A nanobody against the strand and helix surface of a PqqD family protein

The target, a PqqD family protein from Bacillota, poses two chemical problems at one site. A strand offers backbone groups and polar side chains that need well-aligned hydrogen-bond partners, while the helical surface beside it carries aliphatic and aromatic groups. A nanobody has to accommodate both. Everything said here about binding comes from computed structures and outcomes, with nothing measured.

Target sequence: MKKNNNVISENYLERKPARPEGISWSADENGIVTLDIENTGAFNRIAQKLLKKPKVTHIHLDEIGSFVWPLLDGEKNIIELGKEVEKHFGEKANPLYERLAKYFQILDSYHFVEWK

Starting nanobody: DVQLVESGGGLVQPGGSLRLSCAYSGSTDLIDVIDWYRQAPGKERELVAGIVLRPSLKADSTNYADSVKGRFTISRDSAKNTVYLQMNSLKPEDTAVYYCNANVFLPGLTIEYWGQGTQVTVSS

Folding the sequences together gives this model.
Amino acid sequence: MKKNNNVISENYLERKPARPEGISWSADENGIVTLDIENTGAFNRIAQKLLKKPKVTHIHLDEIGSFVWPLLDGEKNIIELGKEVEKHFGEKANPLYERLAKYFQILDSYHFVEWK
Amino acid sequence: DVQLVESGGGLVQPGGSLRLSCAYSGSTDLIDVIDWYRQAPGKERELVAGIVLRPSLKADSTNYADSVKGRFTISRDSAKNTVYLQMNSLKPEDTAVYYCNANVFLPGLTIEYWGQGTQVTVSS
Repeated sequence: MKKNNNVISENYLERKPARPEGISWSADENGIVTLDIENTGAFNRIAQKLLKKPKVTHIHLDEIGSFVWPLLDGEKNIIELGKEVEKHFGEKANPLYERLAKYFQILDSYHFVEWK
Repeated sequence: DVQLVESGGGLVQPGGSLRLSCAYSGSTDLIDVIDWYRQAPGKERELVAGIVLRPSLKADSTNYADSVKGRFTISRDSAKNTVYLQMNSLKPEDTAVYYCNANVFLPGLTIEYWGQGTQVTVSS
């Protein structure tokens, strides 16, 4: 047995996430955010050259993720973002920093976030 | 990243059959559900059939819209990374663009992918 995969790095929470310029997004009347990502894979590049319309990937964020997304300005770190989430959602956000770290880890793995 | 490519559409007489294919590629081991949708001119896009790709999801392995139940069958060949929609006893009202749709369920978000669609026309 090897790793402590429940430990959040202290340095990770000090990182400052920002929304990438190339990601379109919208919020519905309930504040739920959808990200619209153009497909950029090798197959899609070939299809684009053959005059096929690019496919768009839709990312539907949950309630807390939707609240956080507009706050990503490259100025606030994850600790500061967590304070805003806790202020707005209270106990519903628990376990707060585990959820936020996972949220950003997933966004990062898909290149939906930049780091300042 | 996931890409979906539909094929198998065409023109067919009423009562005929077609088999649609949805080839999926990229990060395919993450796909939880593949659905077929269709959209006829001037109508809303509607769910036709769906299949669960991951056994850890505690849902029915397949589901169908009432309008196609008994006539359409969704299936998969995981070795070929392809989901099929077998359409039998086709009717003129089945005429539509058919879209493959994939969903990845992650903590805090759902990633939804669409194909470009394939036209099915049922006409004498």

Numbering is sequential along each chain and follows no antibody scheme. At the start, binder G108, T110 and E112 in the CDR3 loop pair backbone to backbone with target D62, H60 and H58. Between them, binder L109 and I111 face the hydrophobic surface around target I59. Each design is made from the best so far, called the reference, and compared with it.

Design 1 makes the change L109M, and predicted binding is improved. The leucine rests against target I59, L61 and I106. Methionine keeps these partners and adds Y103 and L107 on the target helix, so its longer, unbranched chain probably fills the space between strand and helix more fully. This becomes the reference.

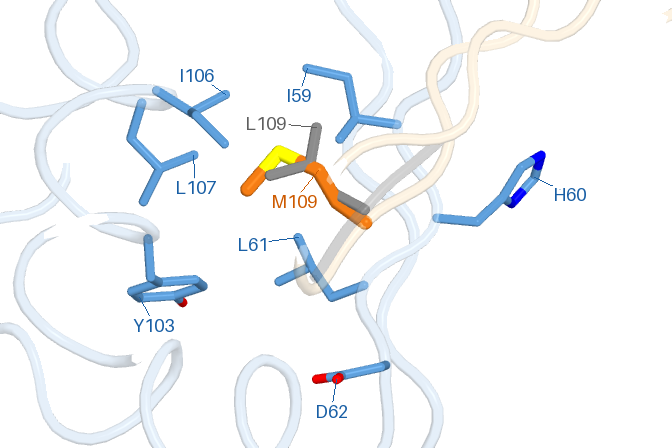
L109M near target I59, L61, Y103, I106 and L107, with the old side chain gray, the new one orange and target residues blue. These views use one predicted model apiece and draw its polar contacts as dashes; the text goes by what most predictions agree on, which may be fewer bonds.

Design 2, M109L/E112A, is a far poorer predicted binder, and no reliable placement is found for it. The reference E112 lies against target H58 and hydrogen bonds to H60, which alanine's methyl group cannot reproduce. Since the starting nanobody docks with leucine at 109, the loss of the glutamate is the likely cause.

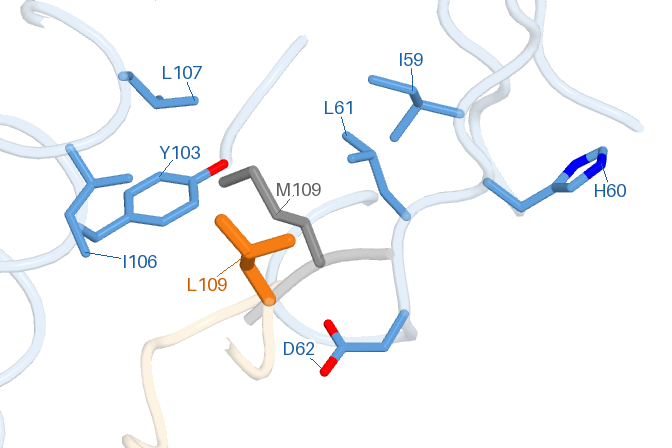
M109L among target I59, L61, Y103, I106 and L107.

With T110I/E112D in design 3, the modelled interaction gets much weaker. Both original residues pair with the target strand and touch H60, whereas the variant's position is uncertain. Aspartate keeps the charge with less reach, and isoleucine removes a hydroxyl while adding bulk. Either could be responsible.

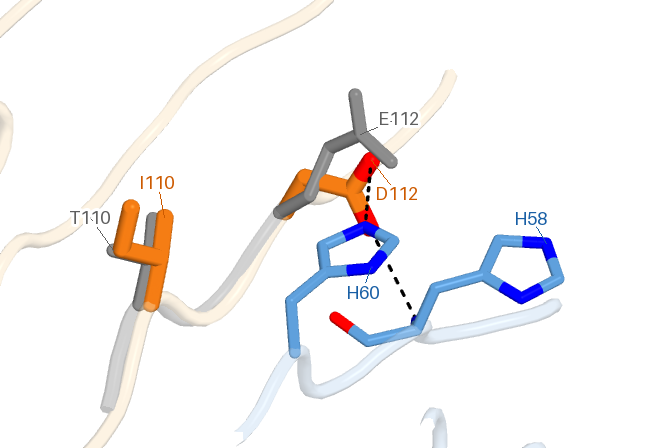
T110I/E112D beside target H58 and H60.

Design 4 carries D29Y/Y113M and is superior by the score. Binder Y113 leans on target T57, while M113 lies against target P54, V56 and Y110, a more hydrophobic setting. The nanobody shifts: its I111 gains target V56, and its E112 trades the hydrogen bond to target H60 for bonds to T57. Binder position 29, in CDR1, has no lasting contact before or after. The contacts point toward M113, but neither change is tested alone, and both enter the reference.

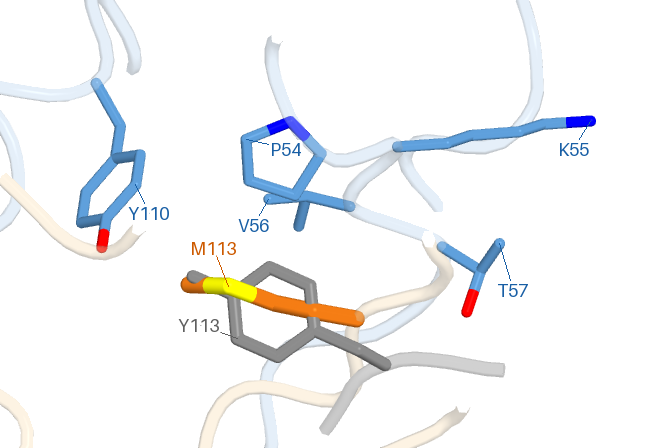
Y113M near target P54, V56, T57 and Y110.

In design 5, L106K/I111E, predicted binding is greatly reduced. Binder L106 touches target I106, and binder I111 sits among target V56, I59 and Y110. The charged replacements yield no trustworthy complex. Burying charge on this surface is probably costly, though the two effects cannot be separated.

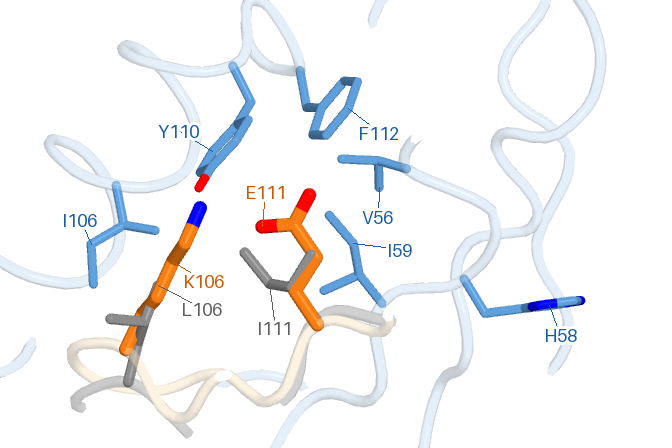
L106K/I111E overlaid on the reference pose, with target V56, I59, I106 and Y110.

Design 6 combines P107E/E112L and is far inferior by the score, with no dependable binding geometry. In the reference, binder P107 rests on target K102, and binder E112 hydrogen bonds to target T57 and H58. Leucine has no polar side-chain group to offer, and losing proline may loosen the loop. Any attraction between the new glutamate and target K102 is evidently not enough.

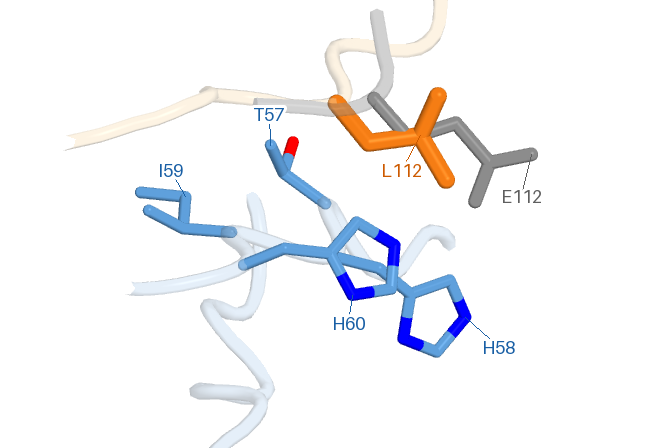
E112L alongside target T57, H58, I59 and H60.

M109Y, in design 7, makes the modelled interaction much weaker. Methionine fits between target I59 and L61 on one side and Y103, I106 and L107 on the other. The tyrosine variant cannot be placed reliably, suggesting that a rigid ring with a polar tip is a poor match for that pocket.

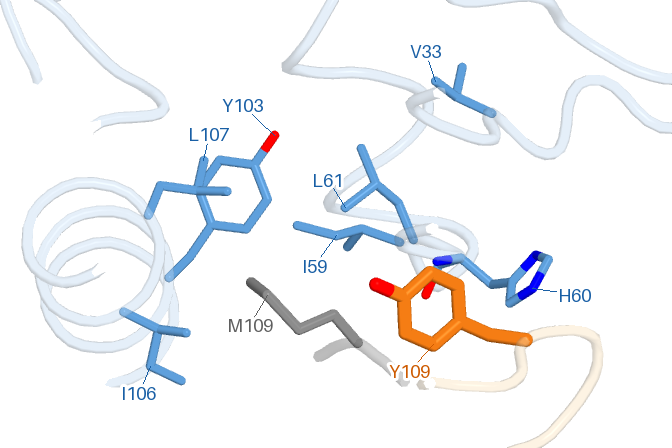
M109Y overlaid on the reference pose, with target I59, L61, Y103, I106 and L107.

Design 8, L106F, is a better predicted binder. The reference leucine touches only target I106, while phenylalanine spans I106 and Y110. Its broad aromatic face plausibly covers more of the helix. Binder M113 loses its contact with target V56, but the net result carries F106 into the reference.

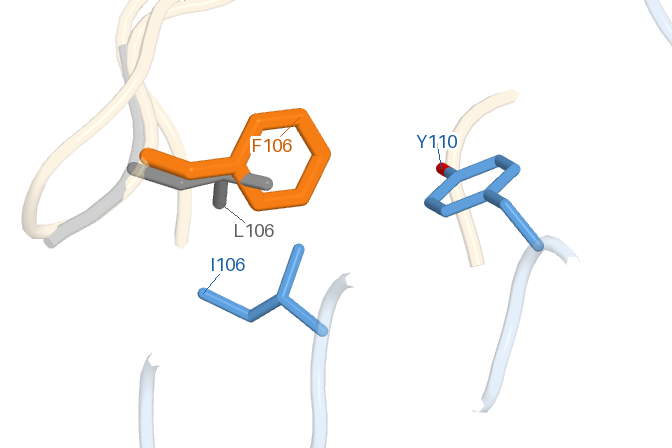
L106F against target I106 and Y110.

T110S in design 9 leaves predicted binding essentially unchanged. Serine keeps threonine's backbone hydrogen bond with target H60, although binder F106 loses touch with target Y110. The threonine methyl seems to matter little where the main chain does the bonding. The reference keeps T110.

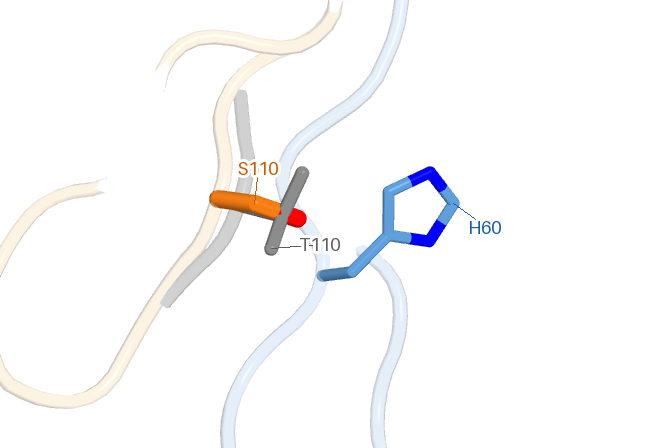
T110S next to target H60.

Design 10 introduces I111R, and the modelled interaction is far weaker. Isoleucine's place among target V56, I59 and Y110 gives way to an unresolved arrangement. This single change supports the reading of design 5: the patch appears to disfavor charge of either sign, and arginine's size may add to the cost.

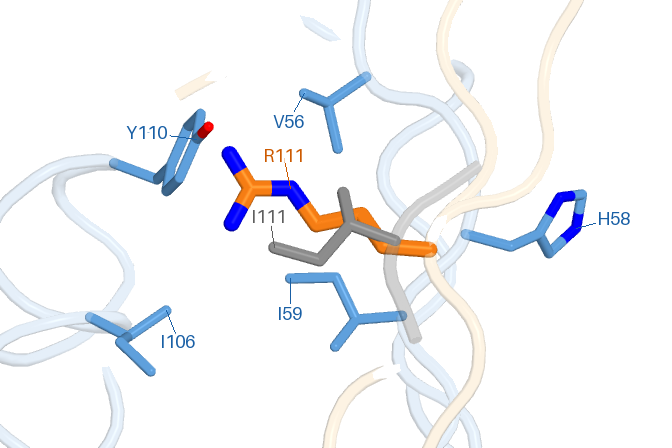
I111R overlaid on the reference pose, with target V56, I59 and Y110.

Design 11 introduces I111M, and the modelled interaction gets stronger. Methionine meets the same target residues, V56, I59 and Y110, so its partners alone do not explain the gain. Elsewhere, binder P107 picks up target I106 and binder M113 regains target V56, perhaps because a flexible hydrophobic chain lets the loop settle. M111 joins the reference.

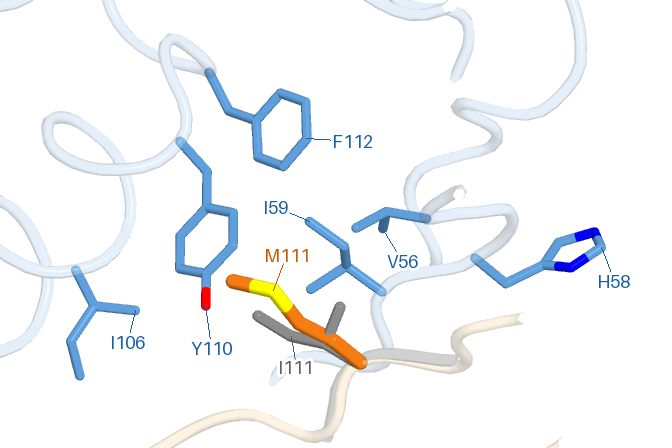
I111M among target V56, I59 and Y110.

By the score, design 12, M109S, is far inferior. The nanobody docks differently, and the methionine's contacts between strand and helix are replaced by a hydrogen bond from the serine backbone to target Y110. A small polar residue presumably leaves the pocket unfilled and cannot anchor the loop there.

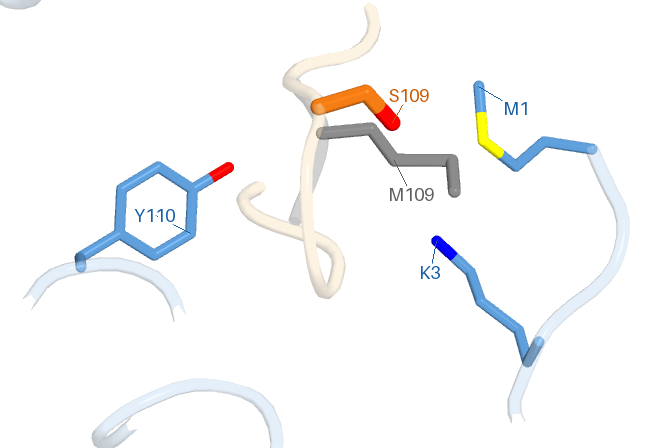
M109S with target M1, K3 and Y110, the reference binder overlaid on the variant's pose.

For design 13, E112P, predicted binding is sharply reduced. Glutamate bonds to target T57 and H58 through both backbone and side chain, and the proline variant has no credible docking. Proline lacks a backbone NH and a carboxylate and tends to distort strands, so it probably disrupts both kinds of bonding.

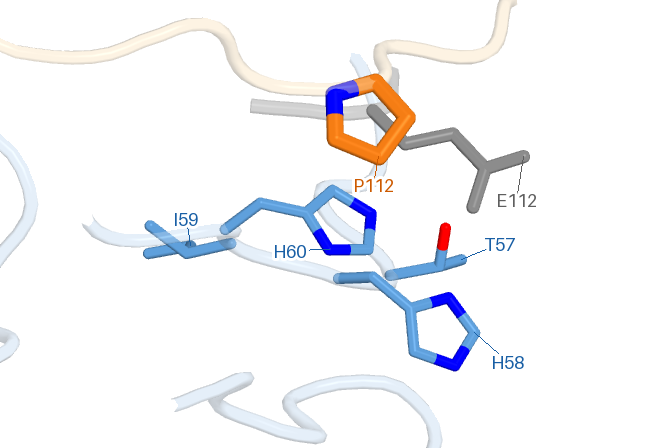
E112P overlaid on the reference pose, with target T57, H58, I59 and H60.

P107V makes design 14 a much poorer predicted binder. Proline lies against target K102 and I106, while the valine variant finds no well-defined position. The two residues are nonpolar and similar in size, which suggests that proline's constraint on the backbone is what counts.

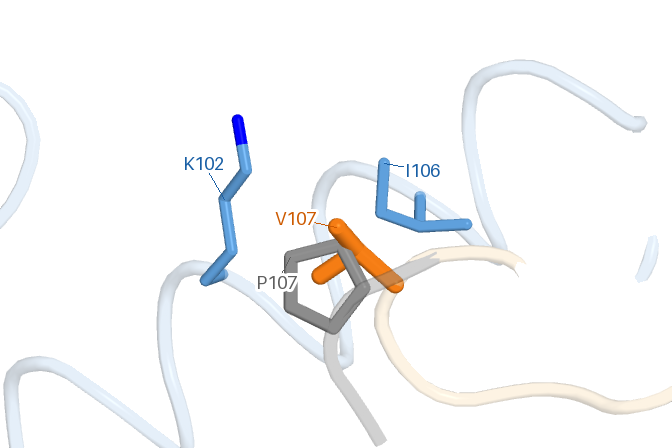
P107V beside target K102 and I106.

Design 15 tries P107M, and the modelled interaction becomes much weaker. No reliable contacts emerge to replace those of proline with target K102 and I106. The flexibility that seems useful at binder positions 109 and 111 may be a liability where the loop must hold its shape.

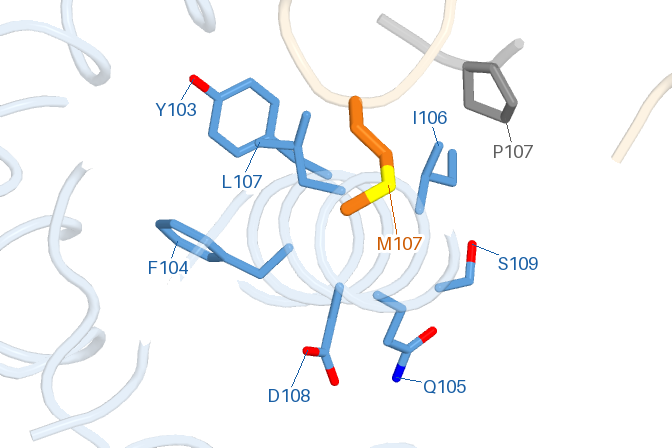
P107M overlaid on the reference pose, with target Y103, I106 and L107.

Design 16, P107R/G108K, is greatly inferior by the score, and its placement is uncertain. It replaces both the proline and the glycine whose backbone bonds to target D62. That pair may form a turn leading into the paired strand, and new positive charges near target K102 may also be unfavorable. Since other proline substitutions are damaging alone, the cost of G108K is unknown.

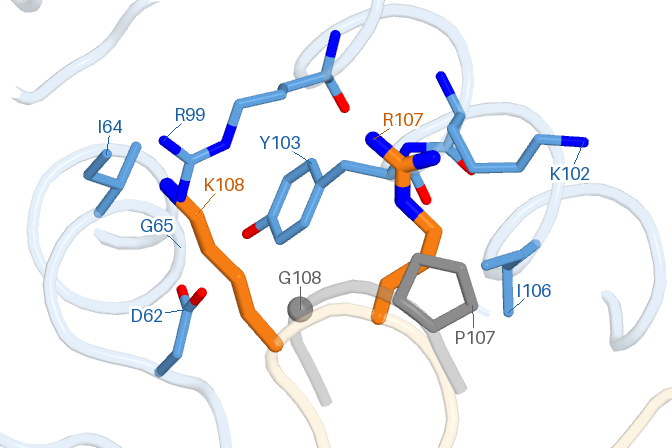
P107R/G108K overlaid on the reference pose, with target D62, R99, K102 and I106.

With M109W in design 17, predicted binding is heavily reduced. Methionine's fit against target I59, L61, Y103, I106 and L107 has no dependable counterpart in the variant. Tryptophan is amply hydrophobic, so, as with tyrosine, size and shape are the likely problem.

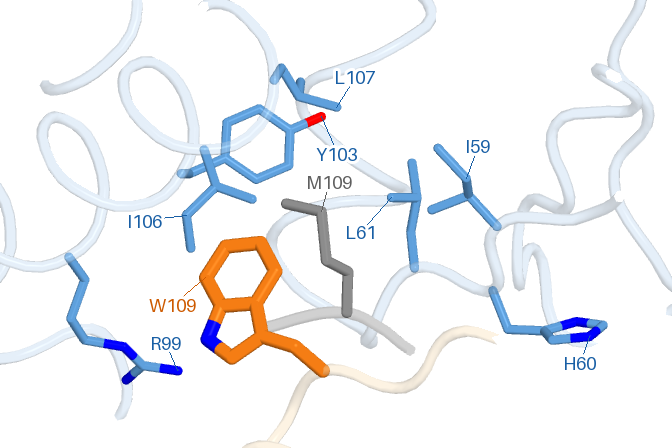
M109W overlaid on the reference pose, with target I59, L61, Y103, I106 and L107.

The best overall is design 11, which carries D29Y/L106F/L109M/I111M/Y113M. It is a far better predicted binder than the start, with moderate confidence in the modelled interface.

Final nanobody: DVQLVESGGGLVQPGGSLRLSCAYSGSTYLIDVIDWYRQAPGKERELVAGIVLRPSLKADSTNYADSVKGRFTISRDSAKNTVYLQMNSLKPEDTAVYYCNANVFFPGMTMEMWGQGTQVTVSS

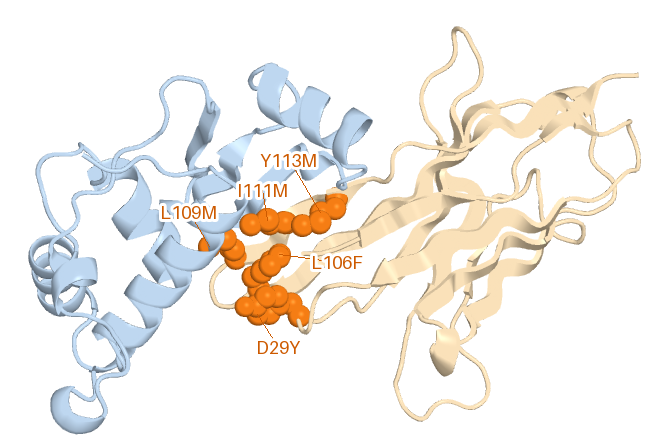
The whole final complex, with the target pale blue, the binder pale orange and side chains that differ from the start as orange spheres.

The predictions favor a CDR3 that pairs along the target strand through the backbones of binder positions 108, 110 and 112. In the final model, framework W114 extends this pairing to target K55, and binder D1 forms a salt bridge with target K53. Threonine and serine serve about equally at binder position 110. Glutamate is favored at 112, although most alternatives come with a second change. Proline is favored at 107, and G108 is best left beside it on the limited evidence.

For the hydrophobic surface, the predictions favor flexible methionines at binder positions 109 and 111, between strand and helix, and phenylalanine at 106 over target I106 and Y110. Binder M113 fits this pattern, though it is supported only together with Y29. They disfavor large rings or a small polar residue at 109, charge at 111, proline within the paired strand at 112, and any tested replacement of proline at 107.